Side-chain substitutions in a minibinder against a methionine sulfoxide reductase

A loop tryptophan, with a proline and several arginines around it, marks the binding site considered here on peptide-methionine (R)-S-oxide reductase from Guillardia theta. The starting design is a helical minibinder of 69 residues. All structures and binding outcomes are predictions, with no affinity measurements behind them.

Target sequence: MQEQKLSREAFRILHDKGTERPFTSELLDEKRRGEYVCAACGSKLFSSQSKFNSGSGWPSFYDKLAAVEITENNVVDRYVNLRREVHCAKCGGHLGHLFEDGFRWKVPTGKRFCINGAALKFEEEEKLSSNK

Starting binder sequence: QSVREQVRERFLEVMGELLPRILASPLVVPLFDLYYAMEDVIKNTKDDERLAEDFEYWIGVIRKRLAAQ

Here is the predicted structure of the unmutated complex.
């Protein structure tokens, strides 16, 4: 796996728990088949198959791949905080948050992973007819 | 008084003003997403200039969403 250089914004999000401005990610309009990987370490985090338009201003997914880890809330936060932080299990980079409100979009899991697009890179599914 | 303290005080003032409209809005869920994001920005942004600029940007997004519905 090749090392990737992080953009300033990706570093701020992954390492400093920053949040990108809403409606700015190019990934909001990404409709091609493929996978979304961690911008820092390349771990596969989300599939295009689970991507949906939530209208929130951030990329949204209703399911995750194995390298996404969910931070559990403590007892108090569970009752006053309706979201859980999610991060890359390999590098620890902050990605965004999980909400349990996916039923509002009738998604299969009832879950909404609301993710900073700058923490992701899209890898298009390779086509069989590529040049040699 | 630090930039972060000034931003947080203004955040509370503006949110107090807007909260009844947010709660009555059909867009209440995405508006709360923006509220949570602003809490994160205030908590986690290290650069004071970036913090002040982002705060104004996010307030603008909330006001625009409320004005539309």
């Amino acid at each position: 796996m090749q090392e990737q250089k992080l953009s300033r914004e990706a570093f701020r999000i992954l390492h400093d728990k920053g949040t990108e401005r809403p409606f700015t990610s190019e990934l909001l309009d990404e409709k091609r088949r493929g996978e979304y990987v961690c911008a820092a370490c390349g771990s596969k985090l989300f599939s295009s198959q689970s991507k949906f338009n939530s209208g929130s201003g951030w990329p949204s997914f209703y399911d995750k791949l194995a390298a996404v880890e969910i931070t559990e809330n403590n007892v108090v936060d569970r009752y006053v905080n309706l979201r859980r932080e999610v991060h890359c299990a390999k590098c620890g980079g902050h990605l965004g948050h999980l909400f349990e409100d996916g039923f509002r979009w009738k998604v299969p899991t009832g879950k909404r992973f609301c993710i900073n697009g700058a923490a992701l890179k899209f890898e298009e599914e390779e086509k069989l007819s590529s040049n040699k | 008084q630090s930039v972060r303290e000034q931003v947080r005080e203004r955040f509370l003032e503006v949110m107090g003003e807007l909260l009844p409209r947010i709660l009555a809005s059909p867009l209440v869920v995405p508006l709360f997403d923006l509220y949570y994001a602003m809490e994160d920005v205030i908590k986690n942004t290290k650069d004071d200039e970036r913090l002040a600029e982002d705060f104004e940007y996010w307030i603008g997004v909330i006001r625009k969403r409320l004005a539309a519905q």

The binder meets the target with its second and third helices. Binder Leu34, Ala37 and Trp58 lie against the target's tryptophan, which happens also to be Trp58, while binder Asp33, Asp40 and Asp54 pair with target Arg112, Arg83 and Arg21, respectively. Each step makes substitutions in the best binder so far, called the template, and is compared with it.

Step 1, Val29Phe + Pro30Gln, scores above the starting design and becomes the template. In helix 2, Phe29 rests on target Arg104 as valine does, and Gln30 grazes target Ser54, Gly55 and Arg104, where proline has no lasting contact. A broader face against arginine or the removal of a helical proline could help, but the effects are not separated.

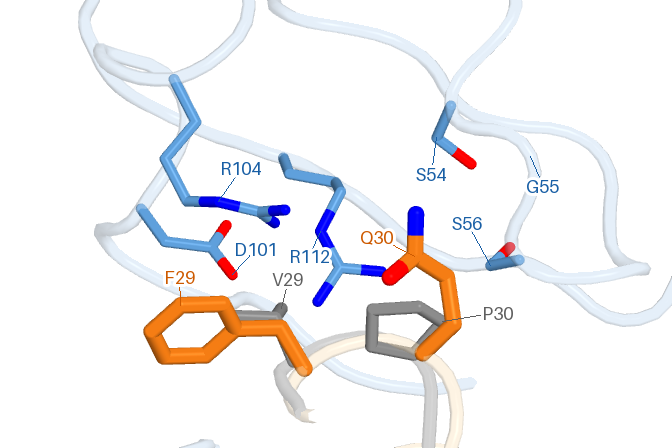
Val29Phe + Pro30Gln, with old side chains in gray, new ones in orange, and target residues including Ser54, Gly55 and Arg104 in blue. In every panel, a dashed line is a polar contact in that particular model; the text goes by what most predictions agree on, which may be fewer bonds.

In step 2, Gln30Ile ranks level with the template, so Gln30 stays. Isoleucine settles against target Gly55, Ser56 and Trp105. Binder Val61 also reaches target Phe23, and binder Arg65 hydrogen-bonds to the backbone of target Gly55, yet these added contacts bring no predicted benefit.

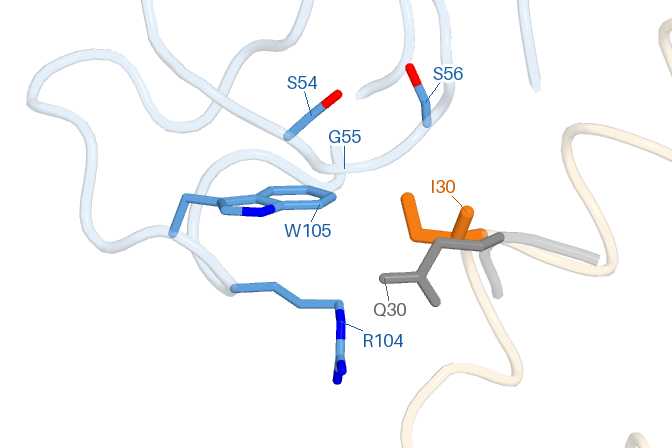
Gln30Ile beside target Gly55, Ser56 and Trp105.

Step 3, Asp40Glu + Asp54Leu, is strongly disfavored by the calculation and is dropped. The template's aspartates form salt bridges with target Arg83 and Arg21, whereas the variant cannot be placed reliably on the target. Lengthening one acid may spoil its geometry, and leucine removes the other's charge; either could be responsible.

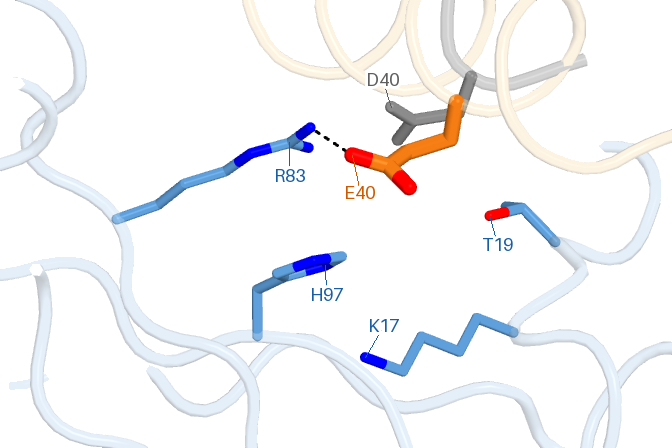
Asp40Glu with target Lys17, Thr19, Arg83 and His97.

With Phe29Asp + Lys46His, step 4 is predicted to bind worse, and the template stands. Asp29 gains a salt bridge to target Arg104, but His46, in the binder's loop, loses the one lysine makes to target Asp16. The new ion pair apparently does not make up for losing the old one, the aromatic ring, or both.

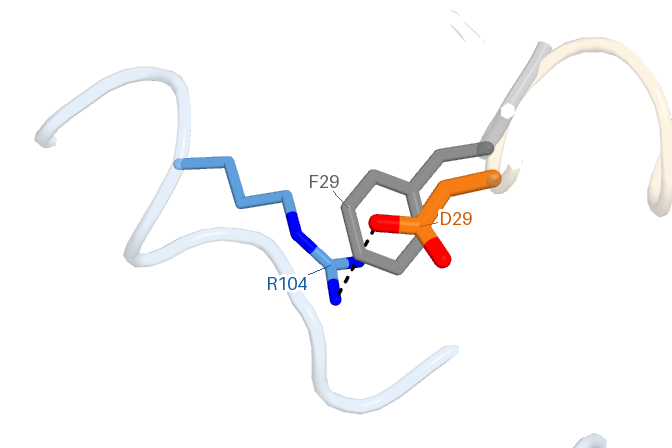
Phe29Asp next to target Arg104.

Step 5, Tyr36Asn + Asn44Lys + Tyr57His, ranks far worse and is discarded. In the template, Tyr36 lies on target Arg83, Asn44 hydrogen-bonds to the backbone of target Lys17, and Tyr57 covers target Arg21 and Pro22. The variant has no dependable bound arrangement. The tyrosines may hold the arginines in place for their salt bridges, although no single substitution can be blamed.

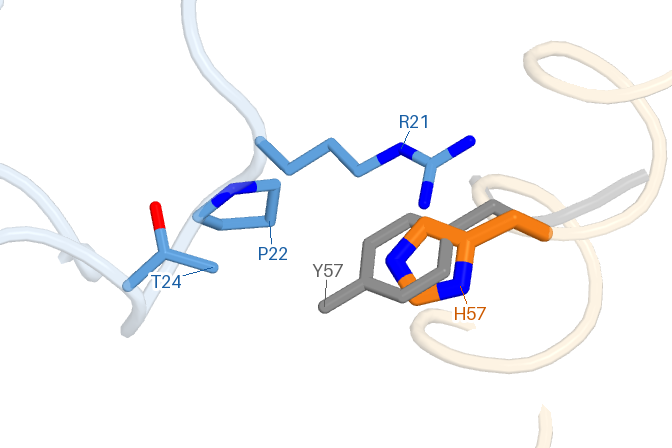
Tyr57His, laid onto the template's pose, with target Arg21, Pro22 and Thr24.

In step 6, binder Trp58Tyr scores far above the template and is carried forward. The binder's tryptophan in helix 3 spans target Thr19, Arg21, Pro22 and Trp58. Tyrosine keeps only Pro22 and Trp58 of these, and binder Val61 loses touch with target Pro22. The gain belongs to this substitution alone, despite its narrower reach, which suggests that a smaller side chain fits more comfortably than the bulky indole.

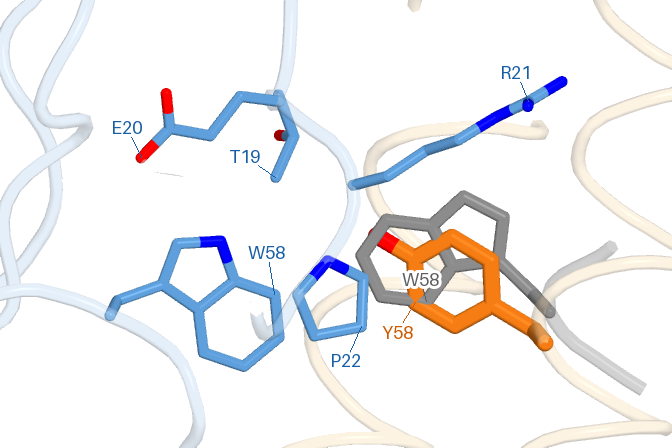
Binder Trp58Tyr among target Thr19, Arg21, Pro22 and Trp58.

Phe29Pro, in step 7, is predicted to be harmless but no improvement, and Phe29 remains. Proline still meets target Arg104, while binder Gln30 gains a hydrogen bond to the backbone of target Ser54 and contact with target Ser56. An aromatic ring thus seems unnecessary at binder position 29.

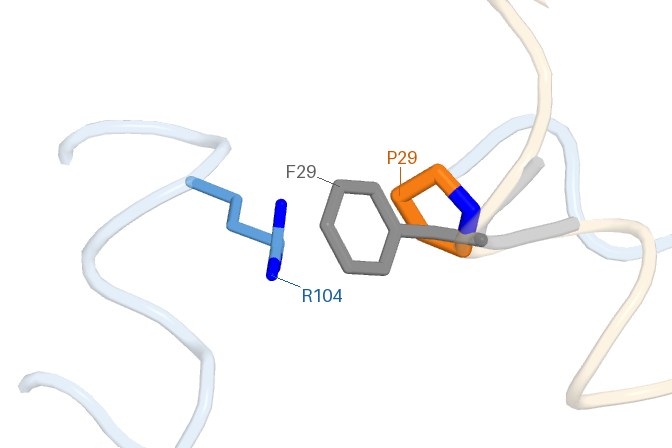
Phe29Pro beside target Arg104.

Step 8, Val41Ala + Arg50Glu + Arg65Met, scores far below the template and is not kept. Ala41 gives up valine's glancing contact with target Thr19. Glu50 exchanges a salt bridge to target Glu9 for one to target Arg12, and Met65 leaves target Phe23 to brush Gly55. Removing binder Arg50 from near target Arg12 and Arg21 looks electrostatically sensible, but any such benefit is outweighed in this combination.

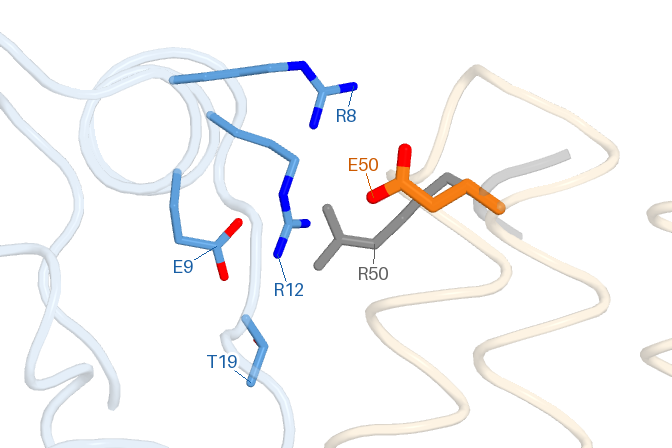
Arg50Glu with target Arg8, Glu9, Arg12 and Thr19.

In step 9, Tyr58Leu leaves the ranking about unchanged, and the template keeps tyrosine. Leucine holds on to target Pro22 but not target Trp58. Neither the ring nor the hydroxyl appears essential, consistent with the earlier gain at this position coming from reduced bulk.

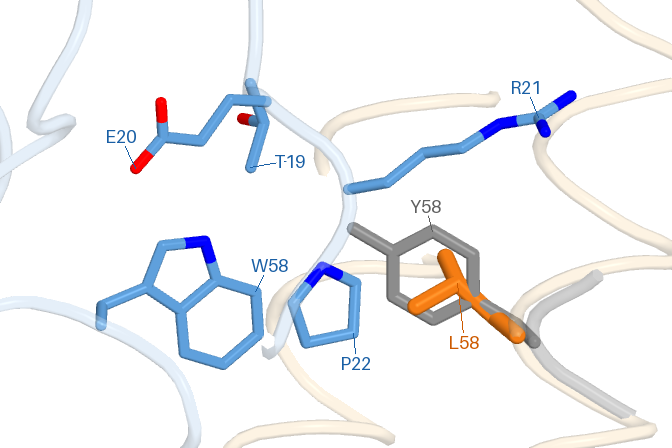
Binder Tyr58Leu near target Arg21, Pro22 and Trp58.

Step 10, Leu34Phe + Glu53Val, is predicted to bind far worse and is set aside. Phe34 retains leucine's contacts with target Pro22 and Trp58 and adds target Phe23, while binder residue 53 only skims target Arg21 in either form. The contacts do not explain the loss; crowding by the ring or valine's poor helix propensity might.

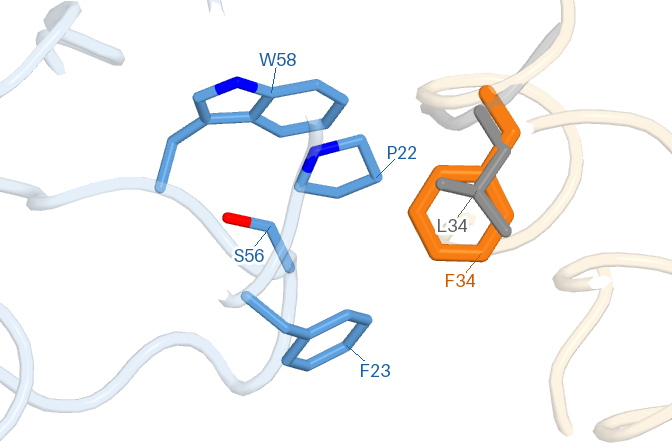
Leu34Phe with target Pro22, Phe23, Ser56 and Trp58.

Asp33Gln + Glu53Asp, in step 11, ranks worse, leaving the template in place. Gln33 replaces the salt bridge to target Arg112 with a hydrogen bond and shifts from target Ser56 to Phe99. Asp53 stays at the fringe of target Arg21. The cost could come from the changed length or charge at binder position 33, or from aspartate destabilizing helix 3.

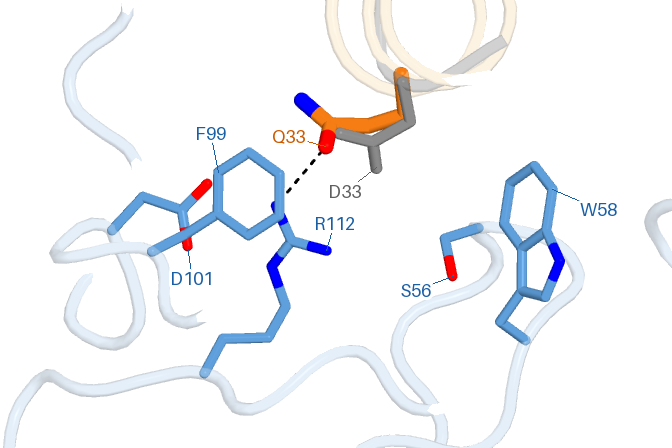
Asp33Gln among target Ser56, Phe99 and Arg112.

Step 12, Asp33Asn + Asn44Tyr + Arg65Met, is favored by the calculation, and all three substitutions enter the template. Asn33 hydrogen-bonds to target Arg112 and nestles against target Trp58 and Phe99, aromatic neighbors that may suit a neutral amide. Tyr44 lies along target Lys17 without asparagine's backbone hydrogen bond, and Met65 takes over arginine's contact with target Phe23. Binder Phe29 also reaches target Asp101, and binder Gln30 engages target Ser54 and Ser56. Credit cannot be divided, but the salt bridge to target Arg112 is dispensable in this setting.

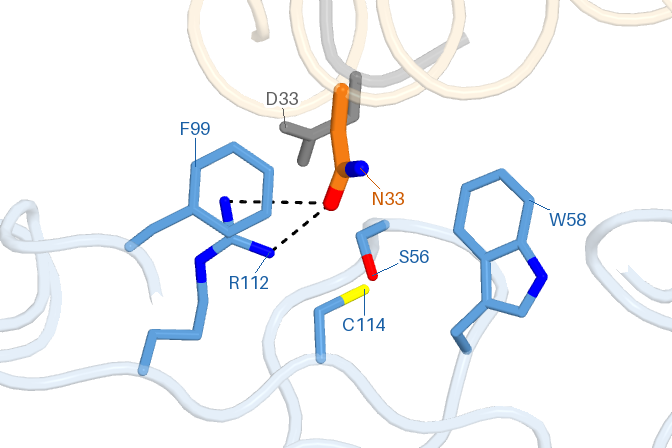
Asp33Asn among target Trp58, Phe99 and Arg112.

In step 13, Leu34Phe + Arg50Glu is predicted to be harmful and is dropped. Phe34 again adds target Phe23, and Glu50 again pairs with target Arg12 in place of Glu9. Meanwhile binder Asn33 loses its contact with target Trp58 and Phe99, and binder Phe29 with target Asp101, so the larger ring may be displacing helix 2.

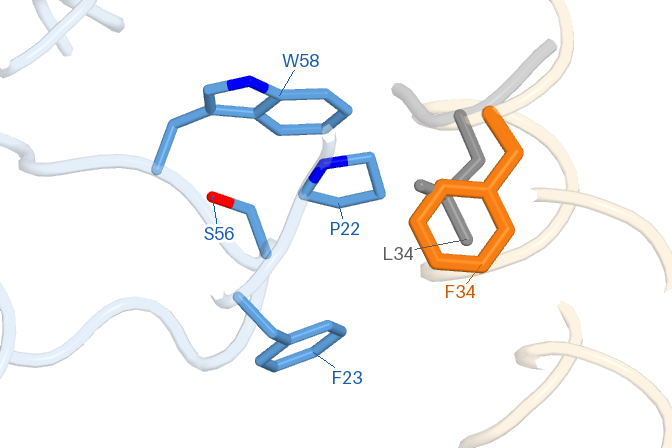
Leu34Phe beside target Pro22, Phe23 and Trp58.

Step 14, Arg50Ile, scores on a par with the template, which retains arginine. Isoleucine makes no persistent contact, so both the attraction to target Glu9 and the repulsion from target Arg12 disappear, perhaps canceling out. The salt bridge from binder Lys46 to target Asp16 also lapses without evident cost.

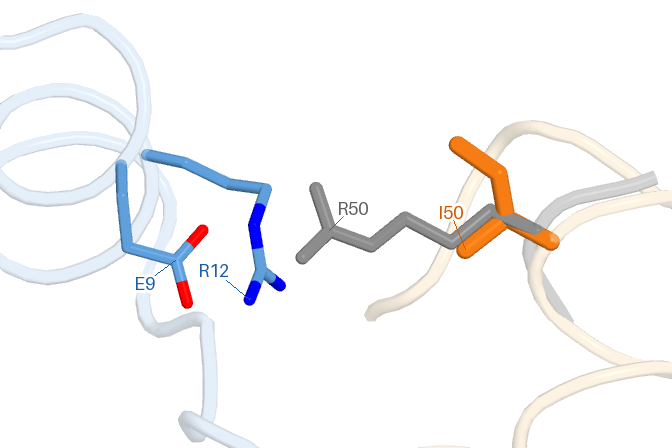
Arg50Ile with target Glu9 and Arg12.

Phe29Val + Gln30Pro, in step 15, scores below the template and is not adopted. With the starting residues restored, Val29 keeps target Arg104 but loses Asp101. Pro30 touches only target Gly55, giving up target Ser56 and the hydrogen bond to the Ser54 backbone, which proline cannot donate. This agrees with step 1, again for the pair as a whole.

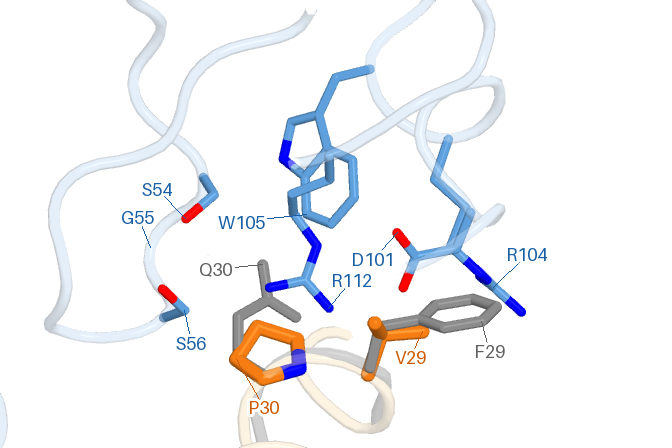
Phe29Val + Gln30Pro with target Ser54, Gly55, Ser56, Asp101 and Arg104.

Step 16, Asn33Arg, is predicted to bind far worse, so asparagine stays. Arginine still touches target Phe99 but brings a positive charge close to target Arg83 and Arg112, and the hydrogen bond to the latter is lost. Binder Tyr36 also comes away from target Arg83 and Phe99. Repulsion and excess length are the likely causes.

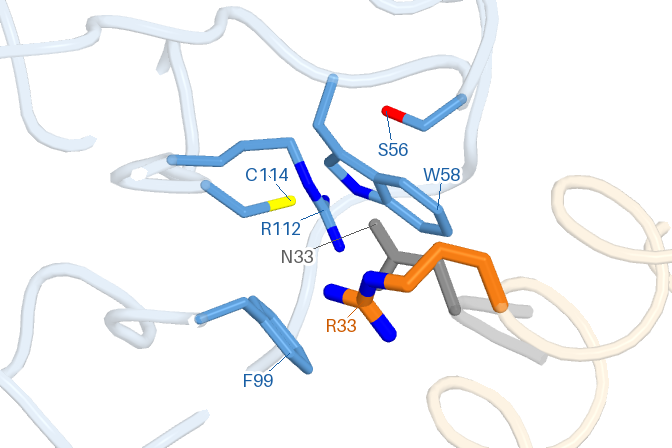
Asn33Arg among target Trp58, Phe99 and Arg112.

In step 17, Leu34Phe + Lys46Arg ranks worse and is discarded. Arg46 only brushes target Asp16, with which lysine forms a salt bridge. Phe34 once more gains target Phe23, while binder Phe29, Gln30 and Asn33 lose target Asp101, Ser56 and Trp58, respectively. Every variant containing Phe34 ranks below its template, which points to crowding, although that substitution is never tested alone.

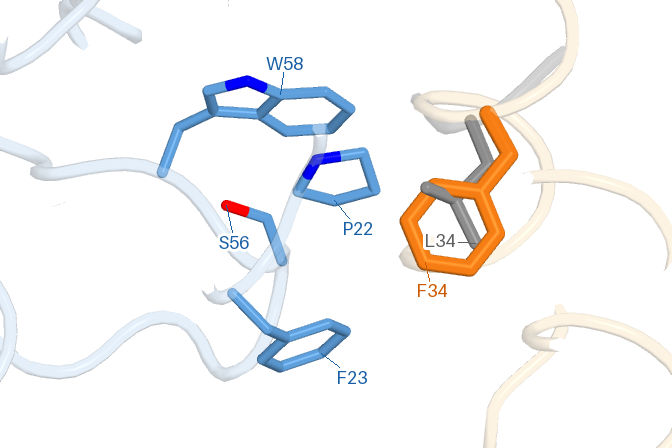
Leu34Phe near target Pro22, Phe23, Ser56 and Trp58.

The best design overall is the template from step 12, carrying Val29Phe + Pro30Gln + Asp33Asn + Asn44Tyr + Trp58Tyr + Arg65Met. It ranks far better than the starting design, and its interface is predicted with confidence.

Final binder sequence: QSVREQVRERFLEVMGELLPRILASPLVFQLFNLYYAMEDVIKYTKDDERLAEDFEYYIGVIRKMLAAQ

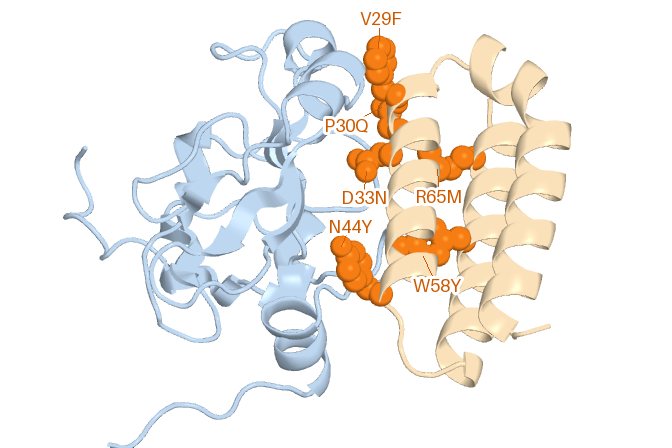
The whole final complex, with the target in pale blue, the binder in pale orange, and side chains that differ from the start as orange spheres.

The predictions favor a binder that covers target Pro22 and Trp58 without overfilling the space, using Leu34, Ala37 and tyrosine or leucine at binder position 58. Around this core, the favored designs keep Asp40 and Tyr36 against target Arg83, and Asp54 and Tyr57 against target Arg21, though these are tested only in groups. Binder position 33 appears to suit a short polar side chain that accepts a hydrogen bond from target Arg112, with asparagine favored in the company of binder Tyr44 and Met65.

The edges are more tolerant. Binder Phe29 with Gln30 is preferred to valine with proline, yet Pro29, Ile30 and Ile50 are each about neutral alone. The predictions argue most clearly against tryptophan at binder position 58 and arginine at 33, and more tentatively against phenylalanine at 34, glutamate at 50 and replacing Lys46. At this site they appear to reward suitable size and charge more than added contact.